# A minibinder for a PEP-utilising enzyme C-terminal domain

The binder covers a mixed surface on a gammaproteobacterial protein containing a PEP-utilising enzyme C-terminal domain. A helix near the target's N-terminus offers a hydrophobic face, and beside it lie nonpolar patches bordered by loops and charged side chains.

Target sequence: MILRPGESVLREFERLQLVEQTLRGELASLRDLPATTTDGERVQLLANTGLLADISPGLANGAEGIGLYRTEMPFMISETFPSEEEQLHTYSQVLAAYRGRPVYMRTLDIGGDKPLPYFPIHEENPALGWRGIRFCLDNSSLLMTQLRAMLRAAGSGEELHILLPMVSNTGEIDAFQGLLGDALEQLAGEHVTVRRPRIGIMVEVPAAISLLPAWAGKLDFISIGSNDLSQYLLALDRNNPRVAGAYDHIHPAVLHEIARIAATAKRMQLPLSLCGEMASDPAAVVFLLGTGVRTLSMSASKLPRIKWLLRSISAAEAEQLAQQALELDNVAAIRQLLEGALQQRGLGRLLGIE

Starting binder sequence: GKKKKFVVFKDKKGEEQVYLVEFDDDISEENAEIVSELILEVLFLTYQDDVSEGKVREKLEKLGETLARMFGYELEVDLDEGKIFVRKE

Predicted starting complex, target first:
Amino acid sequence: MILRPGESVLREFERLQLVEQTLRGELASLRDLPATTTDGERVQLLANTGLLADISPGLANGAEGIGLYRTEMPFMISETFPSEEEQLHTYSQVLAAYRGRPVYMRTLDIGGDKPLPYFPIHEENPALGWRGIRFCLDNSSLLMTQLRAMLRAAGSGEELHILLPMVSNTGEIDAFQGLLGDALEQLAGEHVTVRRPRIGIMVEVPAAISLLPAWAGKLDFISIGSNDLSQYLLALDRNNPRVAGAYDHIHPAVLHEIARIAATAKRMQLPLSLCGEMASDPAAVVFLLGTGVRTLSMSASKLPRIKWLLRSISAAEAEQLAQQALELDNVAAIRQLLEGALQQRGLGRLLGIE
Amino acid sequence: GKKKKFVVFKDKKGEEQVYLVEFDDDISEENAEIVSELILEVLFLTYQDDVSEGKVREKLEKLGETLARMFGYELEVDLDEGKIFVRKE
Repeated sequence: MILRPGESVLREFERLQLVEQTLRGELASLRDLPATTTDGERVQLLANTGLLADISPGLANGAEGIGLYRTEMPFMISETFPSEEEQLHTYSQVLAAYRGRPVYMRTLDIGGDKPLPYFPIHEENPALGWRGIRFCLDNSSLLMTQLRAMLRAAGSGEELHILLPMVSNTGEIDAFQGLLGDALEQLAGEHVTVRRPRIGIMVEVPAAISLLPAWAGKLDFISIGSNDLSQYLLALDRNNPRVAGAYDHIHPAVLHEIARIAATAKRMQLPLSLCGEMASDPAAVVFLLGTGVRTLSMSASKLPRIKWLLRSISAAEAEQLAQQALELDNVAAIRQLLEGALQQRGLGRLLGIE
Repeated sequence: GKKKKFVVFKDKKGEEQVYLVEFDDDISEENAEIVSELILEVLFLTYQDDVSEGKVREKLEKLGETLARMFGYELEVDLDEGKIFVRKE
């Protein structure tokens, strides 16, 4: 038999697709069912996306909305900063596809690990550098253009949710609110009818954890960005292969801060979601459920398996497991506890944790 | 060992298109993910129009220039095999 190069790729893909189709078929009946625990607690399951290519797969896997829409892709593909009209076109497509479902759009987070080819940033510590809200506030005309495009795309019909990345202090929130006010006044003067959006932050810089109570009345919601939060708490650059192996979002210190954020949000009556890779790690999901997190956003491919997990466990039992996990002082013991509980329910094979 | 990622999307006619992307060992998992997403979106957008092999090659070559400026990466494209190689330069 002579294998052509295209046939070898197709054969490898078809073999993987057959395995995935079998699993997806077993999970397909769950797509339209709610992610409700055995004791009646509803969890909202949202998709993370930043690609037009991912819109249909998200809906096909039962996404109840977009919990994190990363806006960087048009900027990285283009030869220059995208115009307001180019951005409006993109955001309108996303909002139209998810009509009636919440969409949380993050303002531009370039720099760090997402450079632009036409705006190079050279700095010794990019993860700690000129990125996220810091970059946008220093280039406020770019942020104004993005805000106007988002507001116009949502129009008067959709409630727009805007997420601010890398927020570390009150001044950043206040400056953004000022720019938002300016954008709303500009559009009103142009006779463009829009709704005032809901505004939230990513909780991913550790300083934000301590400041949450001081921000009562300034925010409509928060979202835990567990990837960057874990990176900063552990002082581990995920892009450095010499230290990336020590990164784990189930680390005791990370779990304690997640529990602190959840407790603070509850006292403030502030809506809370989580959108990092932690949201689709089965052990971490048990913990998150146990701390009272009720909105998770993840890669679309993970939605059916996490829904199955959530429909197979009680929130009360997850609460007990979370309390036990917080008493442990190492990753291995925590994973043994949480994965063991899933294995005892016969979920090990489905979730890949035997 | 080289990282491999499948890039899978539906074209304008709803037909599934598949590319295999291979990365040099010294490219981090996080950068491989970013690059694979860039490849996916460029190909997806290209295929939402009347597409030809020449147009796909043109778009991937332009992306290669962008990746060289962003990361110092080089793309080698084998459209006959549906393979894309990403190398650090």

In the starting design, the binder's strands lay against target Val9, Phe13 and Leu16. Its first helix crossed target Leu51 to Ala53 and Met73 to Ile77, and its second reached target Pro115 and Pro117. All structures and binding outcomes described here came from computational prediction and were not measured.

## Variant 1: Phe6 to Leu

Binder Phe6, on the first strand, rested against target Glu12, Phe13 and Leu16. With Leu there, predicted affinity held steady, and the starting sequence remained the working design. Leu reached the same residues, suggesting that this spot does not require an aromatic ring.

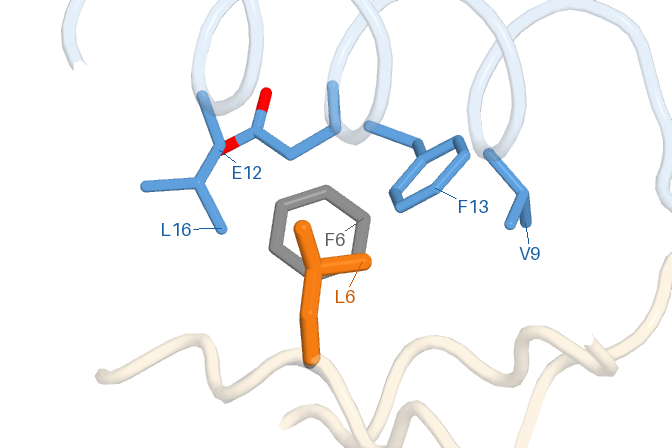
Binder Phe6 to Leu near target Val9, Glu12, Phe13 and Leu16, with the old side chain gray, the new one orange and target residues blue. The close-ups each come from a single predicted structure, whose polar contacts are dashed; the text follows the consensus of the predictions, so the two can differ.

## Variant 2: Glu30 to Ser and Phe44 to Tyr

In the binder's first helix, Glu30 formed a salt bridge with target Arg238 but sat near the like-charged Asp113, while Phe44 lay on target Leu52 and Ala53. Predicted affinity was essentially unchanged, and neither change was kept. Ser only grazed target Asp113 and Asn239, so losing an attraction may have offset relieving a repulsion. Tyr retained the contacts of Phe.

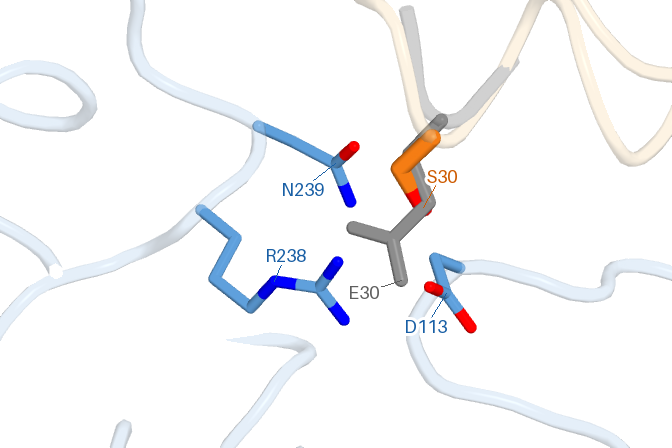
Binder Glu30 to Ser beside target Asp113, Arg238 and Asn239.

## Variant 3: Glu30 to Leu and Leu40 to Lys

Binder Glu30, between target Asp113 and Arg238, changed together with Leu40, which touched target Leu51 and Ala53. Predicted affinity rose, and this became the working design.

Leu30 nestled against target Asp113, Arg238 and Asn239, and binder Ile34 also came against Asp113. Lys40 preserved the old contacts and added a salt bridge to target Asp54. Lysine plausibly suits this edge because its hydrocarbon stem can cover nonpolar surface while its tip reaches an acid. Either change, or both, could account for the gain.

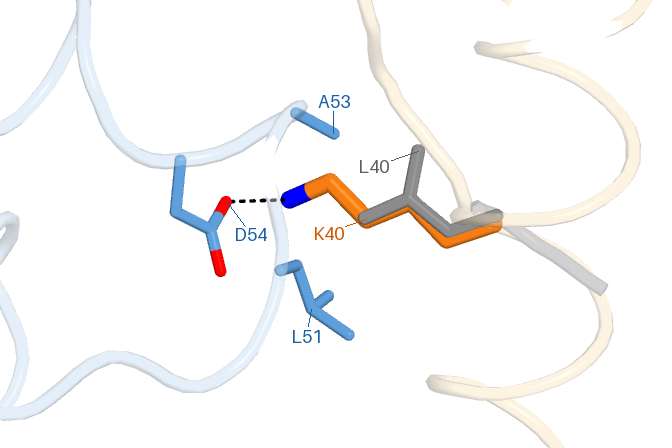
Binder Leu40 to Lys with target Leu51, Ala53 and Asp54.

## Variant 4: Glu41 to Leu and Asp80 to Ser

Binder Glu41 lay against target Leu51, Leu52 and Met73 and hydrogen-bonded to the backbone of Leu52 and Ala53. Binder Asp80, in a loop, skimmed target Pro5 and Gly6. The pair lowered predicted affinity and was dropped.

Leu41 found hydrophobic company in target Leu51, Met73, Pro74 and Ile77, but its side chain cannot form hydrogen bonds. Leaving the target backbone without that partner is the likelier cause, although Ser80, which brushed target Arg4, was not tested separately.

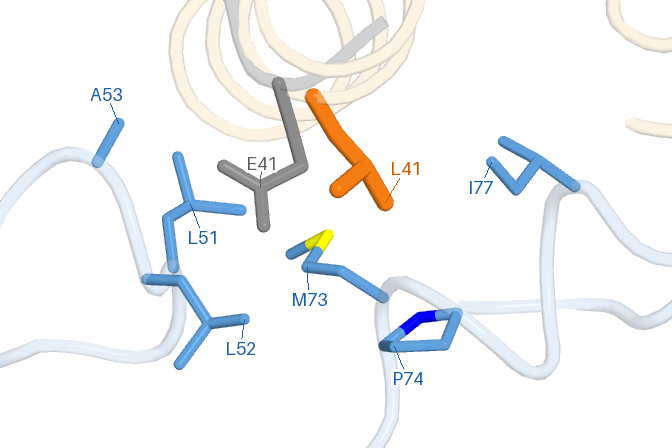
Binder Glu41 to Leu among target Leu51, Leu52, Ala53, Met73, Pro74 and Ile77.

## Variant 5: Thr66 to Asn

Thr66, on the binder's second helix, leaned on target Pro117. Asn raised predicted affinity and joined Leu30 and Lys40 in the working design.

The new amide hydrogen-bonded to the backbone of target Met76, Ile77 and Ser78 while staying against Pro117. The target helix ends here, and such ends expose carbonyls that Asn can probably reach better than Thr. Nearby, binder Leu38 and Glu41 gained contact with target Ile77, and binder Met70 with target Leu116.

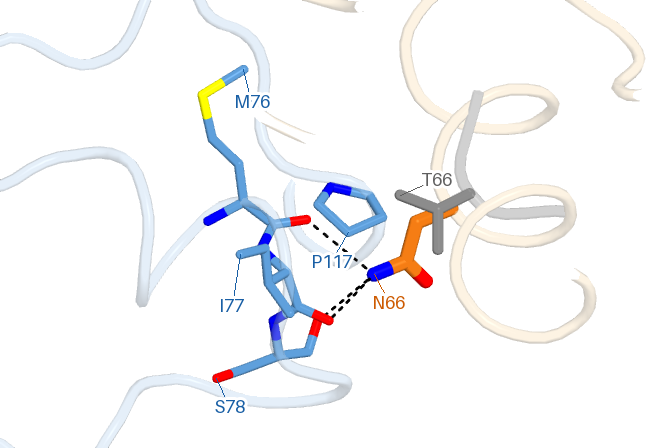
Binder Thr66 to Asn with target Met76, Ile77, Ser78 and Pro117.

## Variant 6: Phe71 to Glu

Binder Phe71 sat against target Pro115. Predicted affinity fell with Glu, so Phe stayed. Glu still touched the proline, but neighbouring binder Met70 lost contact with target Met76 and Leu116. A carboxylate is probably a poor substitute for a ring in this nonpolar cluster.

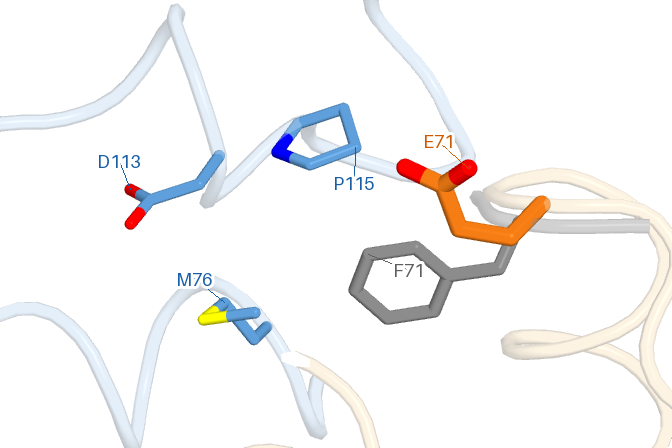
Binder Phe71 to Glu near target Met76, Asp113 and Pro115.

## Variant 7: Met70 to Tyr

Binder Met70 fitted between target Met76 and the loop of Pro115, Leu116 and Pro117. Tyr brought a steep fall in predicted affinity and was discarded.

The ring kept the loop contacts but missed Met76. Binder Asn66 also lost its hydrogen bonds to target Met76 and Ser78, and binder Leu38 parted from target Ile77. The bulky, rigid ring seems to have disturbed a junction to which flexible Met could adapt.

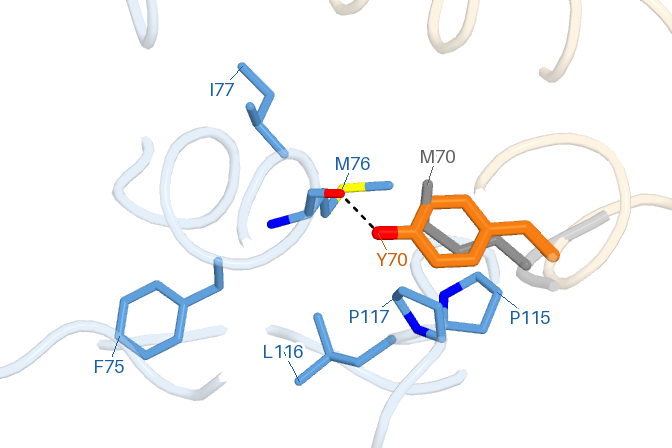
Binder Met70 to Tyr among target Phe75, Met76, Ile77, Pro115, Leu116 and Pro117.

## Variant 8: Lys83 to Arg

On the binder's fourth strand, Lys83 touched target Val9. Arg left predicted affinity about level and was not adopted. It kept that contact and added a hydrogen bond to target Ser8, perhaps too exposed to water to contribute much.

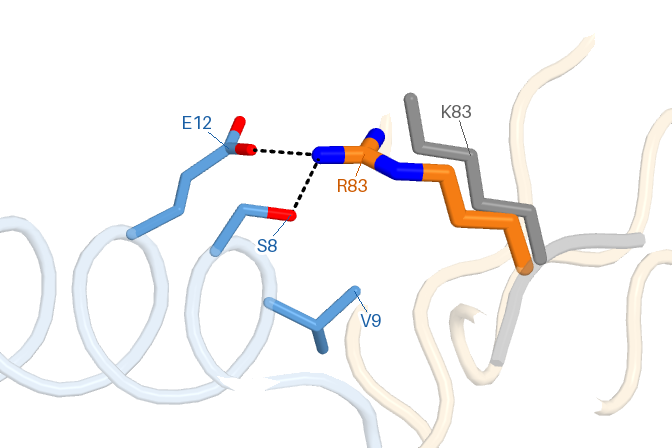
Binder Lys83 to Arg beside target Ser8, Val9 and Glu12.

## Variant 9: Lys2 to Tyr and Gly82 to Glu

Binder Lys2 had no persistent contact with the target, and binder Gly82 only grazed target Val9. Predicted affinity hardly moved, and the working design stood. Tyr2 likewise found no lasting partner and Glu82 merely brushed Val9, consistent with both positions being peripheral.

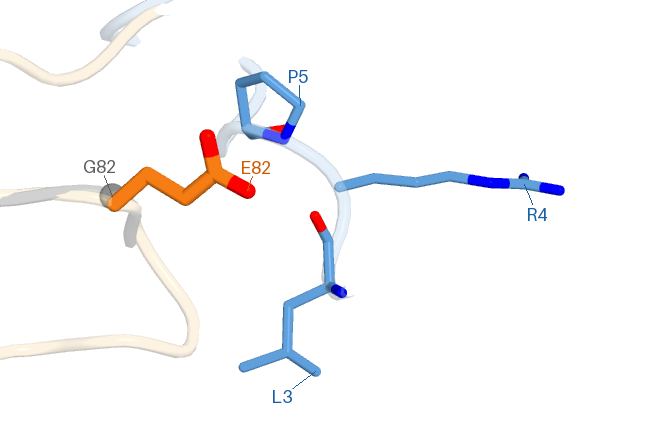
Binder Gly82 to Glu with target Leu3, Arg4 and Pro5.

## Variant 10: Lys4 to His and Leu38 to Phe

Binder Lys4 lightly touched target Glu12, whereas binder Leu38 sat against target Met73, Met76 and Ile77. This combination reduced predicted affinity and was set aside.

His4 made no stable contact. Phe38 retained the methionines but lost target Ile77, as did binder Glu41, and binder Leu30 left target Asp113. The larger ring may have shifted the helix, though removing a positive charge near Glu12 could also have mattered.

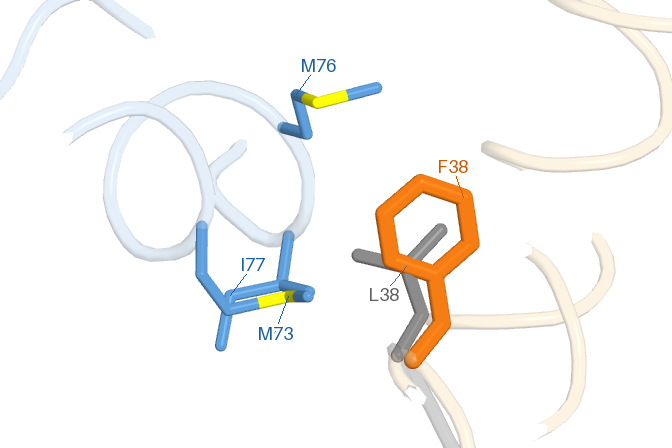
Binder Leu38 to Phe against target Met73, Met76 and Ile77.

## Variant 11: Gly82 to Glu and Lys83 to Arg

Binder Gly82 and Lys83 both bordered target Val9, the glycine only marginally. Changing them together gave much the same predicted affinity, so neither was retained. Glu82 now rested on Val9, as did binder Phe6 and Val18, while Arg83 traded Val9 for a salt bridge with target Glu12. The contacts do not explain why these additions brought no benefit.

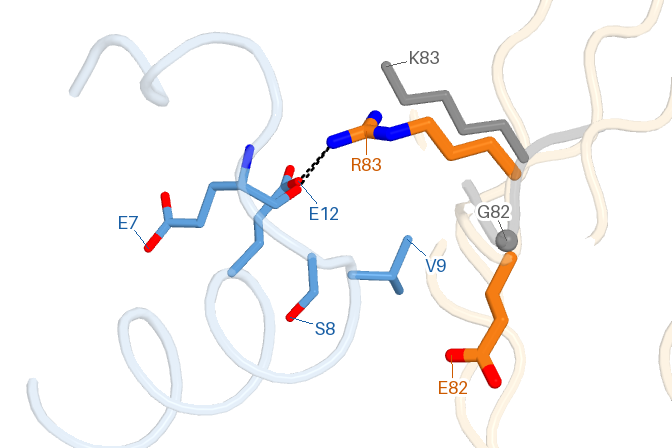
Binder Gly82 to Glu and Lys83 to Arg near target Glu7, Ser8, Val9 and Glu12.

## Variant 12: Glu16 to Gly and Phe44 to Met

Binder Glu16, on the second strand, by now only skimmed target Phe13, and binder Phe44 covered target Leu52 and Ala53. Predicted affinity fell, and both original residues stayed.

Met44 touched the same residues as Phe, and Gly16 grazed target Arg4, so the contacts offer little explanation. Glycine may have destabilised the strand, or Met may have covered the patch less well than a ring.

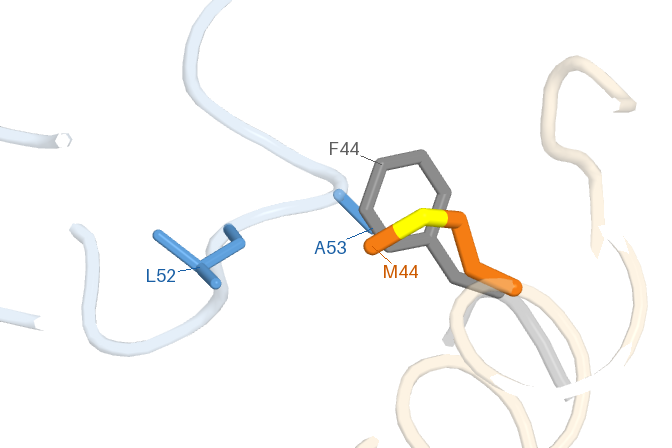
Binder Phe44 to Met over target Leu52 and Ala53.

## Variant 13: Phe44 to Tyr

Binder Phe44, lying on target Leu52 and Ala53, was changed alone. There was no appreciable shift in predicted affinity, and Phe was kept. Tyr occupied the same patch, its hydroxyl apparently tolerated but finding no partner on the target.

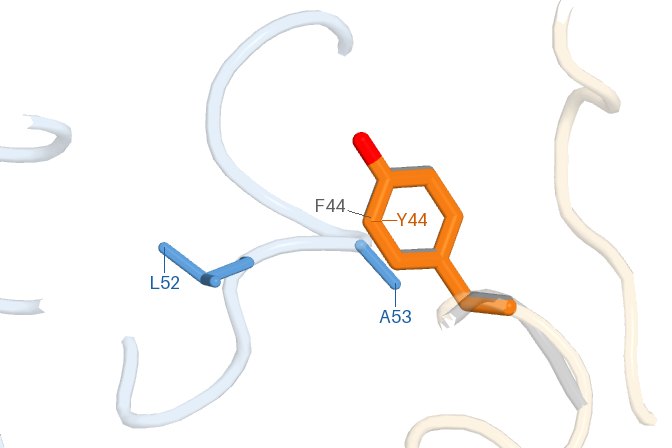
Binder Phe44 to Tyr over target Leu52 and Ala53.

## Variant 14: Ser28 to Pro and Phe44 to Tyr

Binder Ser28, in a loop, hydrogen-bonded to target Asn239, while binder Phe44 sat on target Leu52 and Ala53. Predicted affinity again stayed level, leaving the working design intact. Tyr behaved as before. Pro gave up the hydrogen bond and only brushed Asn239, suggesting that this bond was dispensable.

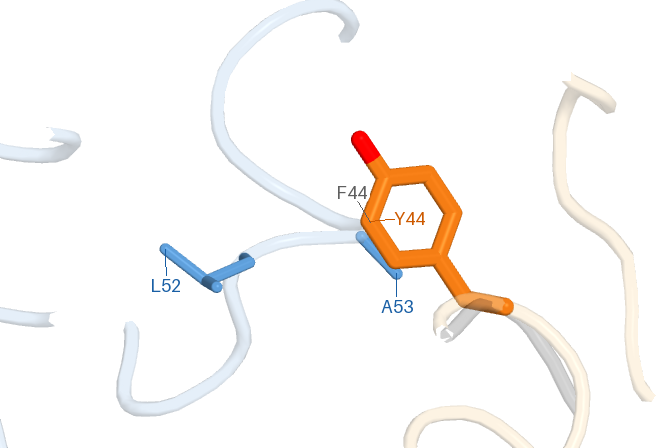
Binder Phe44 to Tyr beside target Leu52 and Ala53.

## What this target favors

The best design was variant 5, carrying Glu30 to Leu, Leu40 to Lys and Thr66 to Asn. Its interface was modelled with confidence, and its predicted affinity stood far above that of the start.

Final binder sequence: GKKKKFVVFKDKKGEEQVYLVEFDDDISELNAEIVSELIKEVLFLTYQDDVSEGKVREKLEKLGENLARMFGYELEVDLDEGKIFVRKE

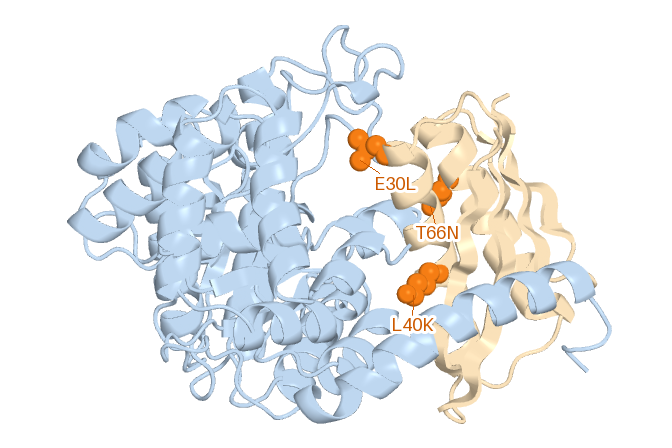
The final complex, with the target pale blue, the binder pale orange and side chains that differ from the start as orange spheres.

The predictions favor hydrophobic packing combined with polar groups that meet the target's backbone. The clearest evidence lies around target Met76 and Pro115, where they favor binder Asn66 for backbone hydrogen bonds, flexible Met70 between helix and loop, and Phe71 against the proline. Tyr70 and Glu71 are best avoided.

Along the binder's first helix, the evidence comes mostly from paired changes. The predictions favor Leu30 together with Lys40, the latter reaching target Asp54. They also support keeping Leu38 against target Met73, Met76 and Ile77, and Glu41 against the backbone of target Leu52 and Ala53, rather than introducing Phe38 or Leu41. Either Phe or Tyr serves at binder position 44.

On the binder's strands, Phe or Leu at position 6 covers target Phe13 and Leu16 about equally well. Gly16 paired with Met44 is disfavored, and extra polar contacts from binder position 83 offer no predicted gain.